Engineer: The target is the PRD domain protein from Anaerotruncus colihominis, and the binder is a 64-residue minibinder.
Target sequence: MTTLDRVKNVEEKMELTPELSASVEKHVPALLEDLEREGVAFDENSGIGFISHAINLVKRLESGEKVNDLGEDVLSQLEKDALNASRKVLEPIEKAYGITLDHSELALVTIHVQAAMMKMKKA
Starting binder, the first parent: SEPLSDAEFSELVIVTGIILIRLKRSGKKPSPELKEEIKEMIEKVAKVNPDEGEFLLEMLEELQ

Modelled complex:
Amino acid sequence: MTTLDRVKNVEEKMELTPELSASVEKHVPALLEDLEREGVAFDENSGIGFISHAINLVKRLESGEKVNDLGEDVLSQLEKDALNASRKVLEPIEKAYGITLDHSELALVTIHVQAAMMKMKKA
Amino acid sequence: SEPLSDAEFSELVIVTGIILIRLKRSGKKPSPELKEEIKEMIEKVAKVNPDEGEFLLEMLEELQ
């Protein structure tokens, strides 16, 4: 099963317009692949959670909708290696949309990344 | 019983996720009272996005 196939399986549960699906399929598989290059692997359930989040991130980017920015302090509670991986893999989507994701958006991605990294260390 | 806004949903995921990360990092088990509060937050998340709810629930189960 390809990374794109994993993304499509999650998309089927979410009623996306064809335009949004195209944007999702451009960006979300790339996020997963970039994370794998950073040494971050998701199992089946954690992968579904991350992909579902990433689809909603793309949806917010397309609509201009924003989450409440909780400020820099939320980032201080996350591991630096998880933050660094998250920042790195988010750069292409930030460039594509011409924006910088706020602290809460970065924190949301990083929570998924850090959970995956912690699970890998205990295995 | 009011559905969470997108902003409230995102805040709840961050708060719940950070609590779970802190517990896992410390090796501590949540008290029964804290565990119930975490379950309530996860249920609210799951009503909006079942996949994110399941993610958080798995994190909670891994503490035990």
């Amino acid at each position: 099963m390809t990374t794109l196939d994993r993304v499509k399986n999650v998309e089927e549960k979410m009623e996306l317009t064809p335009e949004l699906s195209a944007s999702v399929e451009k960006h979300v598989p790339a996020l997963l692949e970039d994370l794998e290059r950073e040494g971050v692997a998701f199992d089946e359930n954690s992968g579904i959670g991350f992909i579902s989040h990433a689809i909603n991130l793309v949806k917010r980017l397309e609509s201009g909708e924003k989450v409440n920015d909780l400020g820099e302090d939320v980032l201080s509670q996350l591991e630096k290696d998880a933050l660094n991986a998250s920042r790195k893999v988010l750069e292409p989507i930030e460039k594509a949309y011409g924006i910088t994701l706020d602290h809460s958006e970065l924190a949301l991605v990083t929570i998924h990344v850090q959970a995956a990294m912690m699970k890998m260390k205990k295995a | 019983s009011e559905p969470l806004s997108d902003a409230e949903f995102s805040e709840l995921v961050i708060v719940t996720g950070i609590i779970l990360i802190r517990l896992k990092r410390s090796g501590k088990k949540p008290s029964p009272e804290l565990k119930e509060e975490i379950k309530e937050m996860i249920e609210k998340v799951a009503k909006v996005n079942p996949d994110e709810g399941e993610f958080l629930l798995e994190m909670l189960e891994e503490l035990q």
Structures and binding outcomes here are all computational estimates from predicted interfaces; none has been measured. First mutation: R22->I, on the binder's helix 1. For binding to the target, is this candidate an upgrade or a downgrade?

Analyst: A downgrade, and a large one by prediction, so the parent stays as it is. In the parent, R22 only grazes the target's Q77. In the candidate, I22 packs against Q77, so the modelled contact actually grows. One possible reason is that a greasy side chain is a poor match for a polar glutamine, but the contacts alone don't explain so large a drop.

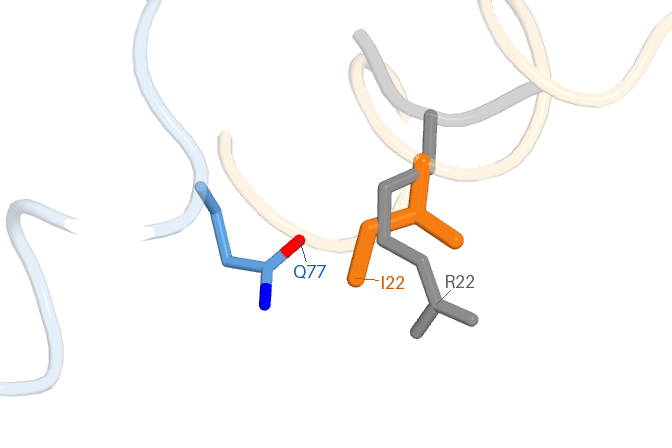
Close-up of R22->I, with the old side chain in gray, the new one in orange and the target's Q77 in blue. Dashes in these pictures mark polar contacts in a single prediction; the discussion ignores those that don't recur across predictions.

Engineer: Next is F55->Y, on helix 3 of the binder. If you have time, could you check for me whether it gives the target a stronger partner than the parent?

Analyst: No, a much weaker one is predicted, and the parent is kept. F55 packs on the target's I111, H112 and A115. Y55 still packs on H112 and A115, adds S46, and forms H-bonds to the backbone of I111 and H112, but its packing on I111 is gone. The new H-bonds would suggest a gain, so the contacts don't account for the result. It may be that the added hydroxyl puts polarity where a purely greasy ring fits better.

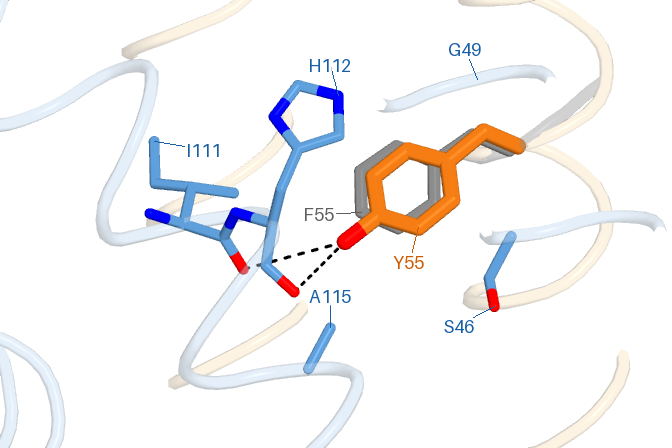
Close-up of F55->Y with the target's S46, G49, I111, H112 and A115.

Engineer: E54->P, one position earlier on helix 3. Is this candidate worse at binding the target than the parent?

Analyst: No, it is predicted to be equivalent, and the parent carries on unchanged. E54 makes only slight contact with the target's N45, while P54 packs against it. Elsewhere, binder residue E62 picks up packing on K122 but loses its salt bridge with K119, I21 loses its packing on I111, and E52 loses its H-bond to H53. Small gains and losses may simply cancel.

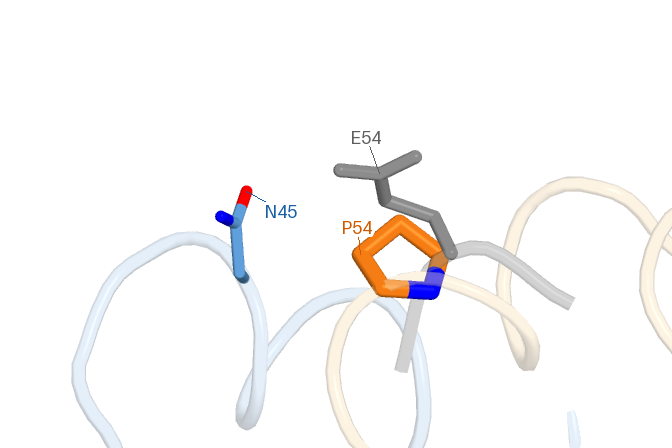
Close-up of E54->P with the target's N45.

Engineer: I need a binder at least as good as the parent. Does G17->L, in the middle of helix 1, clear that bar?

Analyst: No, it falls far short in the predictions, and G17 stays. Glycine has no side chain, and here it just brushes the target's I111. The candidate has no reliably modelled pose, so there are no new contacts to compare. A likely reason is size: leucine needs room that this close approach may not offer.

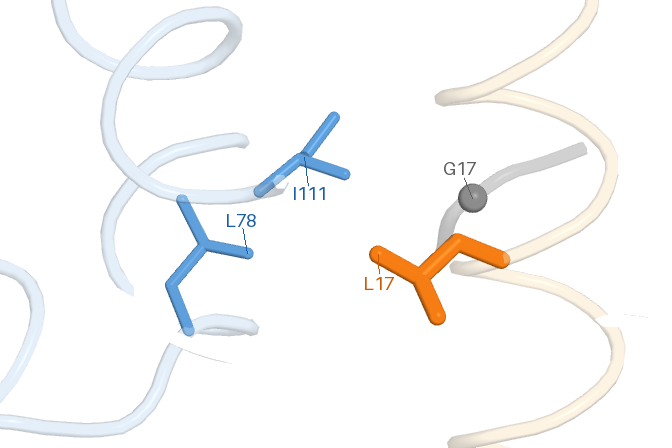
Close-up of G17->L with the target's L78 and I111.

Engineer: Evaluate E52->L, on helix 3: better binder, worse binder, or equivalent?

Analyst: Worse binder, by a wide predicted margin, so the parent keeps E52. That glutamate H-bonds to two target histidines, H53 and H112, and also packs on H53. The model doesn't settle on a trustworthy pose for the leucine candidate, so what replaces those contacts is unknown. What is certain is that a leucine side chain cannot form H-bonds, and that loss probably matters here.

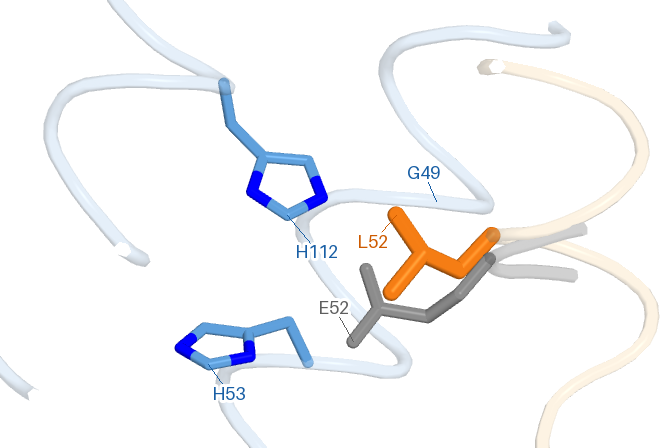
Close-up of E52->L, the variant laid onto the earlier design's pose, with the target's G49, H53 and H112.

Engineer: K24->R, toward the end of helix 1. Determine whether this candidate retains, exceeds, or falls short of the binding of the parent.

Analyst: It retains it, as far as the predictions can tell, and the parent keeps its lysine. K24 packs on the target's M118 and K122; R24 packs on M118 only. Both side chains are long and positively charged, which may be why the swap changes so little. Losing the contact with K122, itself positive, doesn't seem costly.

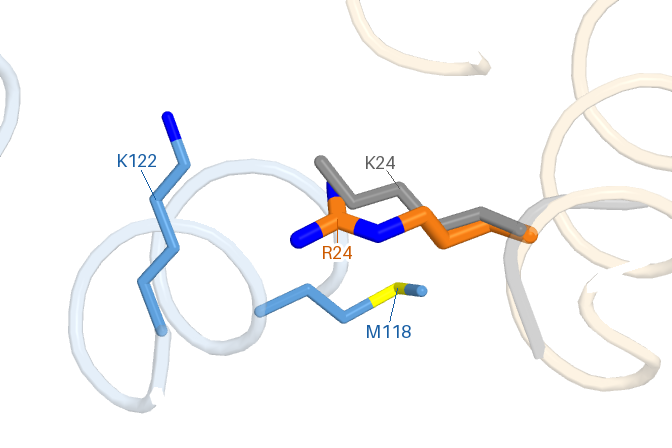
Close-up of K24->R with the target's M118 and K122.

Engineer: N49->T, in the loop just before helix 3. Upgrade or downgrade?

Analyst: A downgrade, again predicted to be large, and N49 remains in the parent. N49 forms an H-bond to the target's S52. T49 has only glancing contact with S52 and N56, and no H-bond. Binder residue I21 gains packing on M118, which evidently doesn't compensate. The lost H-bond is the most plausible reason.

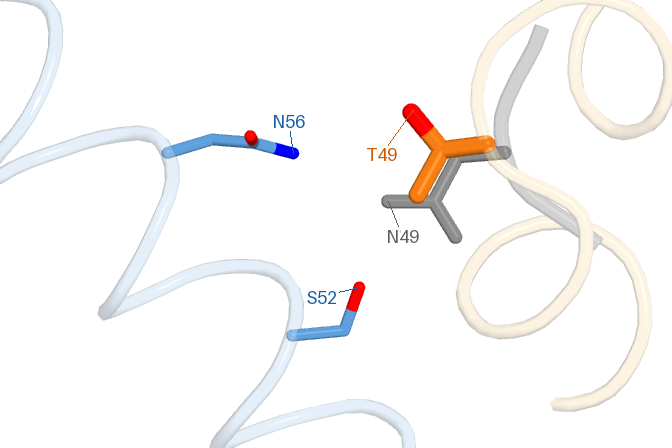
Close-up of N49->T with the target's S52 and N56.

Engineer: D51->V, on helix 3. Does this mutation give the target a stronger partner than the parent?

Analyst: No, the prediction is a weaker one, so the parent stands. D51 forms a salt bridge with the target's K13 and packs on I48 and S52. V51 keeps the packing on both but has no charge to offer K13. Binder residue E52 also loses its packing on H53. The missing salt bridge is a reasonable explanation, with the change at E52 perhaps adding to it.

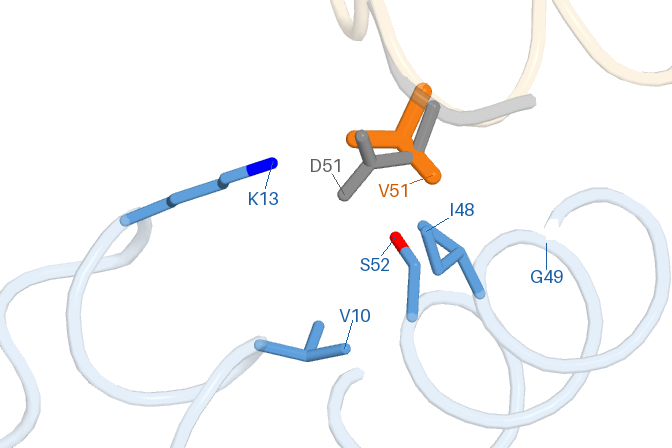
Close-up of D51->V with the target's V10, K13, I48, G49 and S52.

Engineer: Back to position 24, this time K24->Q, which removes the charge. Is the candidate worse at binding the target than the parent?

Analyst: No, it is predicted to be equivalent, and the parent still carries K24. Q24 keeps the packing on the target's M118 and drops the contact with K122, just as arginine does. Since a neutral side chain does about as well as two positive ones, the charge at this position is probably not doing much for binding.

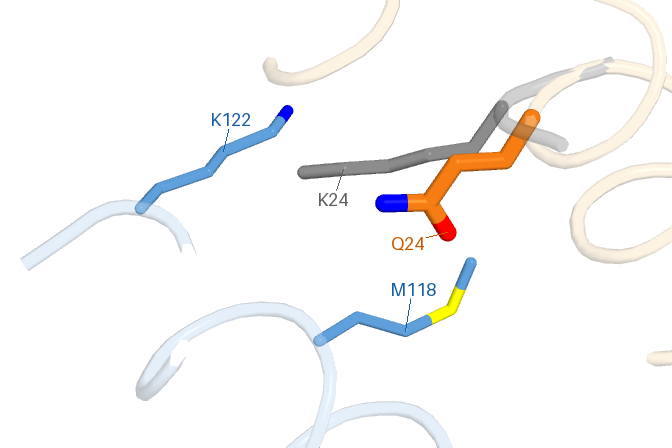
Close-up of K24->Q with the target's M118 and K122.

Engineer: A7->S, near the start of helix 1. Does this candidate at least match the parent?

Analyst: Yes, and it is predicted to surpass it, so A7->S is carried forward and the new parent has S7. A7 hardly touches the target's N68. S7 packs on N68 and H-bonds to both its side chain and its backbone. The likely reason is that serine's hydroxyl gives a polar asparagine something to bond with, which alanine's methyl group cannot.

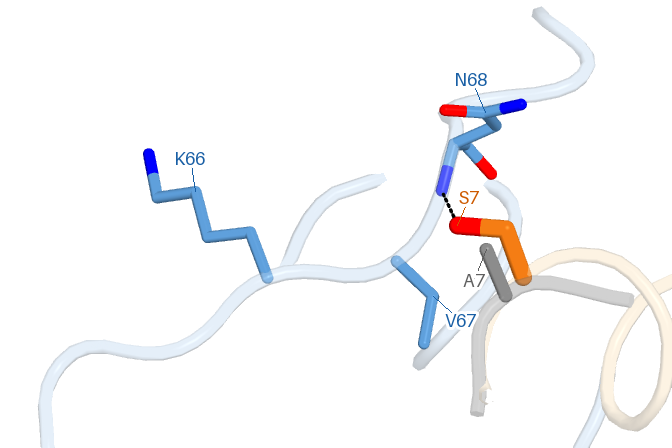
Close-up of A7->S with the target's K66, V67 and N68.

Engineer: On that new parent, evaluate D51->S: better binder, worse binder, or equivalent?

Analyst: Worse binder, with a large predicted loss, so D51 stays. In this parent, D51 has its salt bridge with the target's K13, packs on I48 and S52, and also H-bonds to S52. S51 keeps only the packing on I48. At the other end of the interface, S7 loses its H-bond to the N68 side chain. Serine is polar but uncharged and shorter, so it probably can't replace the aspartate's pairing with K13.

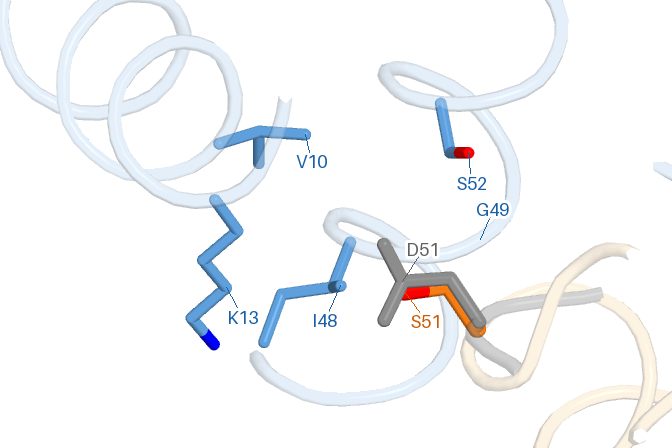
Close-up of D51->S with the target's V10, K13, I48, G49 and S52.

Engineer: G17->L again, now with S7 in place. Does it retain, exceed, or fall short of the binding of the parent?

Analyst: It falls well short in the predictions, as it did on the earlier parent, and the glycine is kept. G17 still only skims the target's I111, and the leucine candidate again lacks a dependable pose. The same tentative reading applies: the added bulk may not fit.

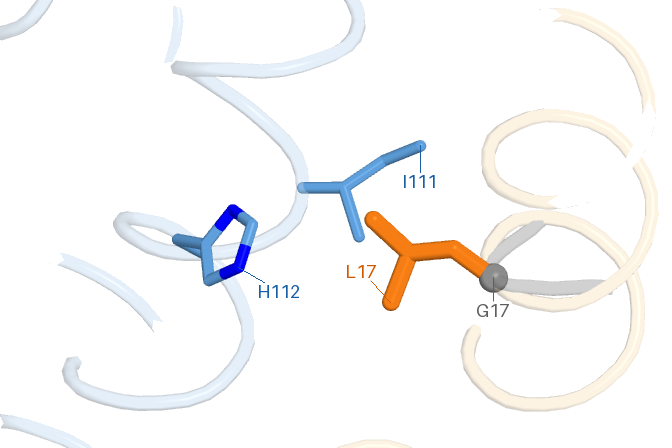
Close-up of G17->L, the variant laid onto the earlier design's pose, with the target's I111 and H112.

Engineer: V13->F, on helix 1. Is it an upgrade or a downgrade?

Analyst: An upgrade, by prediction, and the parent now carries both S7 and F13. V13 packs on the target's L108 alone, whereas F13 reaches L108, I111 and H112. Several neighbors shift too: S10 gains packing on L108, and F55 gains S46 but loses I111. R25 no longer packs on E79, and D51 loses its H-bond to S52. The larger aromatic side chain probably helps by covering more of this largely greasy patch, enough to outweigh those losses.

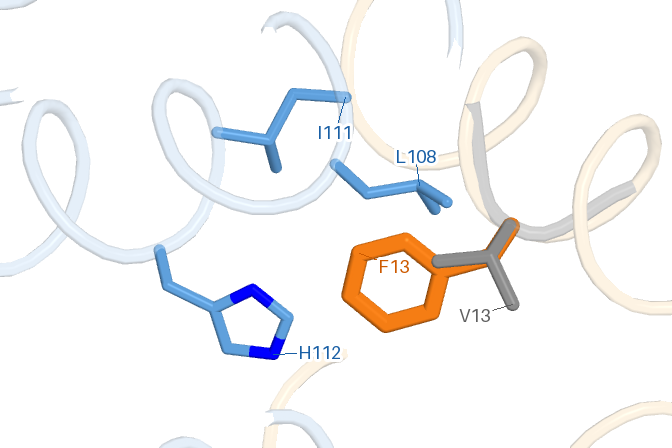
Close-up of V13->F with the target's L108, I111 and H112.

Engineer: I21->L, further along helix 1. Could this be a stronger partner for the target than the parent?

Analyst: No, an equivalent one is expected, so the parent keeps isoleucine. I21 packs on the target's I111 and Q114. L21 packs on both and adds A115, while binder residue E62 loses its packing on K119. The two side chains are greasy and equal in size, which fits the near-identical result.

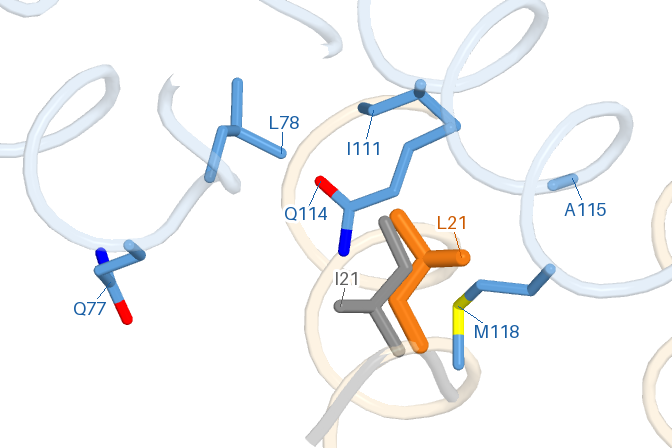
Close-up of I21->L with the target's Q77, L78, I111, Q114, A115 and M118.

Engineer: E52->L once more, on the current parent. Is it worse than the parent at binding the target?

Analyst: Yes, it is predicted to be far worse, and E52 is retained. This time there are contacts to compare. E52 packs on the target's H53 and H-bonds to H112; L52 packs on G49 instead and has neither. Binder residue S10 also loses its packing on L108. The result agrees with the earlier attempt, and the lost H-bond is again the likeliest reason.

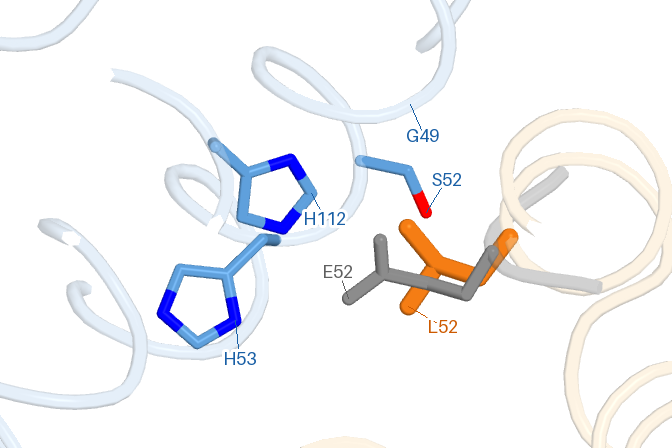
Close-up of E52->L with the target's G49, S52, H53 and H112.

Engineer: S10->I, on helix 1. Does this candidate clear the bar set by the parent?

Analyst: No, it falls far short in the predictions, so S10 stays. Yet the contact list is the same: S10 and I10 both pack on the target's V67 and L108. The contacts therefore don't explain the loss. Isoleucine is much bulkier than serine, so crowding is a possibility, but only that.

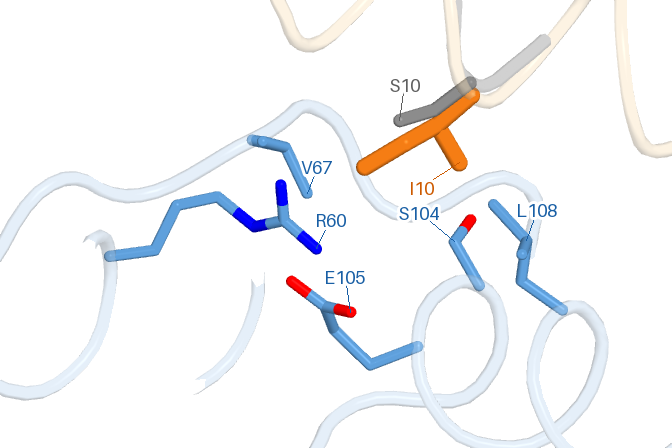
Close-up of S10->I with the target's R60, V67, S104, E105 and L108.

Engineer: R25->T, near the end of helix 1. Better binder, worse binder, or equivalent?

Analyst: Equivalent, by prediction, and the parent keeps R25. The arginine H-bonds to the backbone of the target's Q77 and forms a salt bridge with E79. T25 has neither, and makes only faint contact with M118. Since losing both interactions costs almost nothing in the prediction, they probably contribute little to binding.

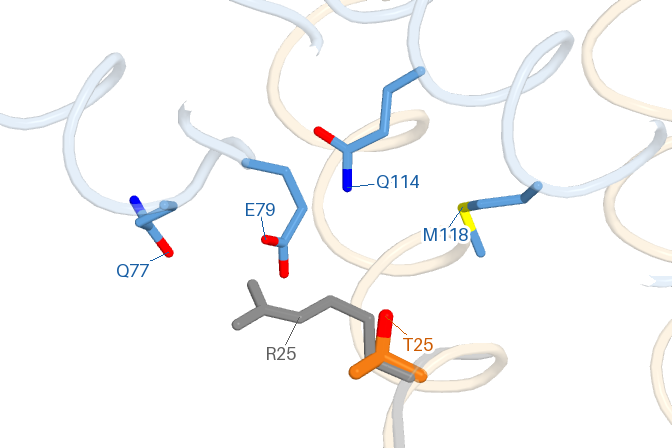
Close-up of R25->T with the target's Q77, E79, Q114 and M118.

Engineer: Which design does that leave as the best, and how does it compare with the start?

Analyst: The parent with A7->S and V13->F, which is predicted to bind far better than the starting design. Its sequence is: SEPLSDSEFSELFIVTGIILIRLKRSGKKPSPELKEEIKEMIEKVAKVNPDEGEFLLEMLEELQ

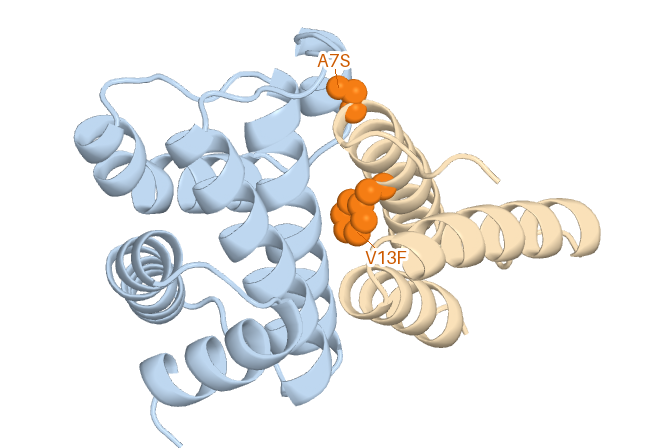
The whole final complex, with the target in pale blue, the binder in pale orange, and the side chains that differ from the start as orange spheres.

Engineer: So what does this target want from a binder?

Analyst: The predictions favor a greasy center with specific polar contacts around it. At the center, the target's L108, I111, H112 and A115 favor large, greasy side chains. Phenylalanine is preferred over valine at position 13 and over tyrosine at 55, while isoleucine and leucine do equally well at 21. I14 and M59 also pack in this region, but no mutation tested them.

Around that center, the polar positions look demanding. Position 51 favors an acid facing K13, since both valine and serine lose ground. Position 52 favors glutamate beside H53 and H112; leucine fails there on two different parents. N49 is favored over threonine for its H-bond to S52, and serine at position 7 for its bonds to N68.

What to avoid is bulk at 17, where leucine fails twice, and probably at 10, where isoleucine does badly for reasons the contacts don't show. Isoleucine at 22 is also disfavored, without a clear cause.

Other positions are forgiving. Lysine, arginine and glutamine are interchangeable at 24, threonine can replace arginine at 25, and proline is tolerated at 54. A visible contact, even a salt bridge, is therefore not proof that a residue matters: the one at D51 appears to count, while the one at R25 does not.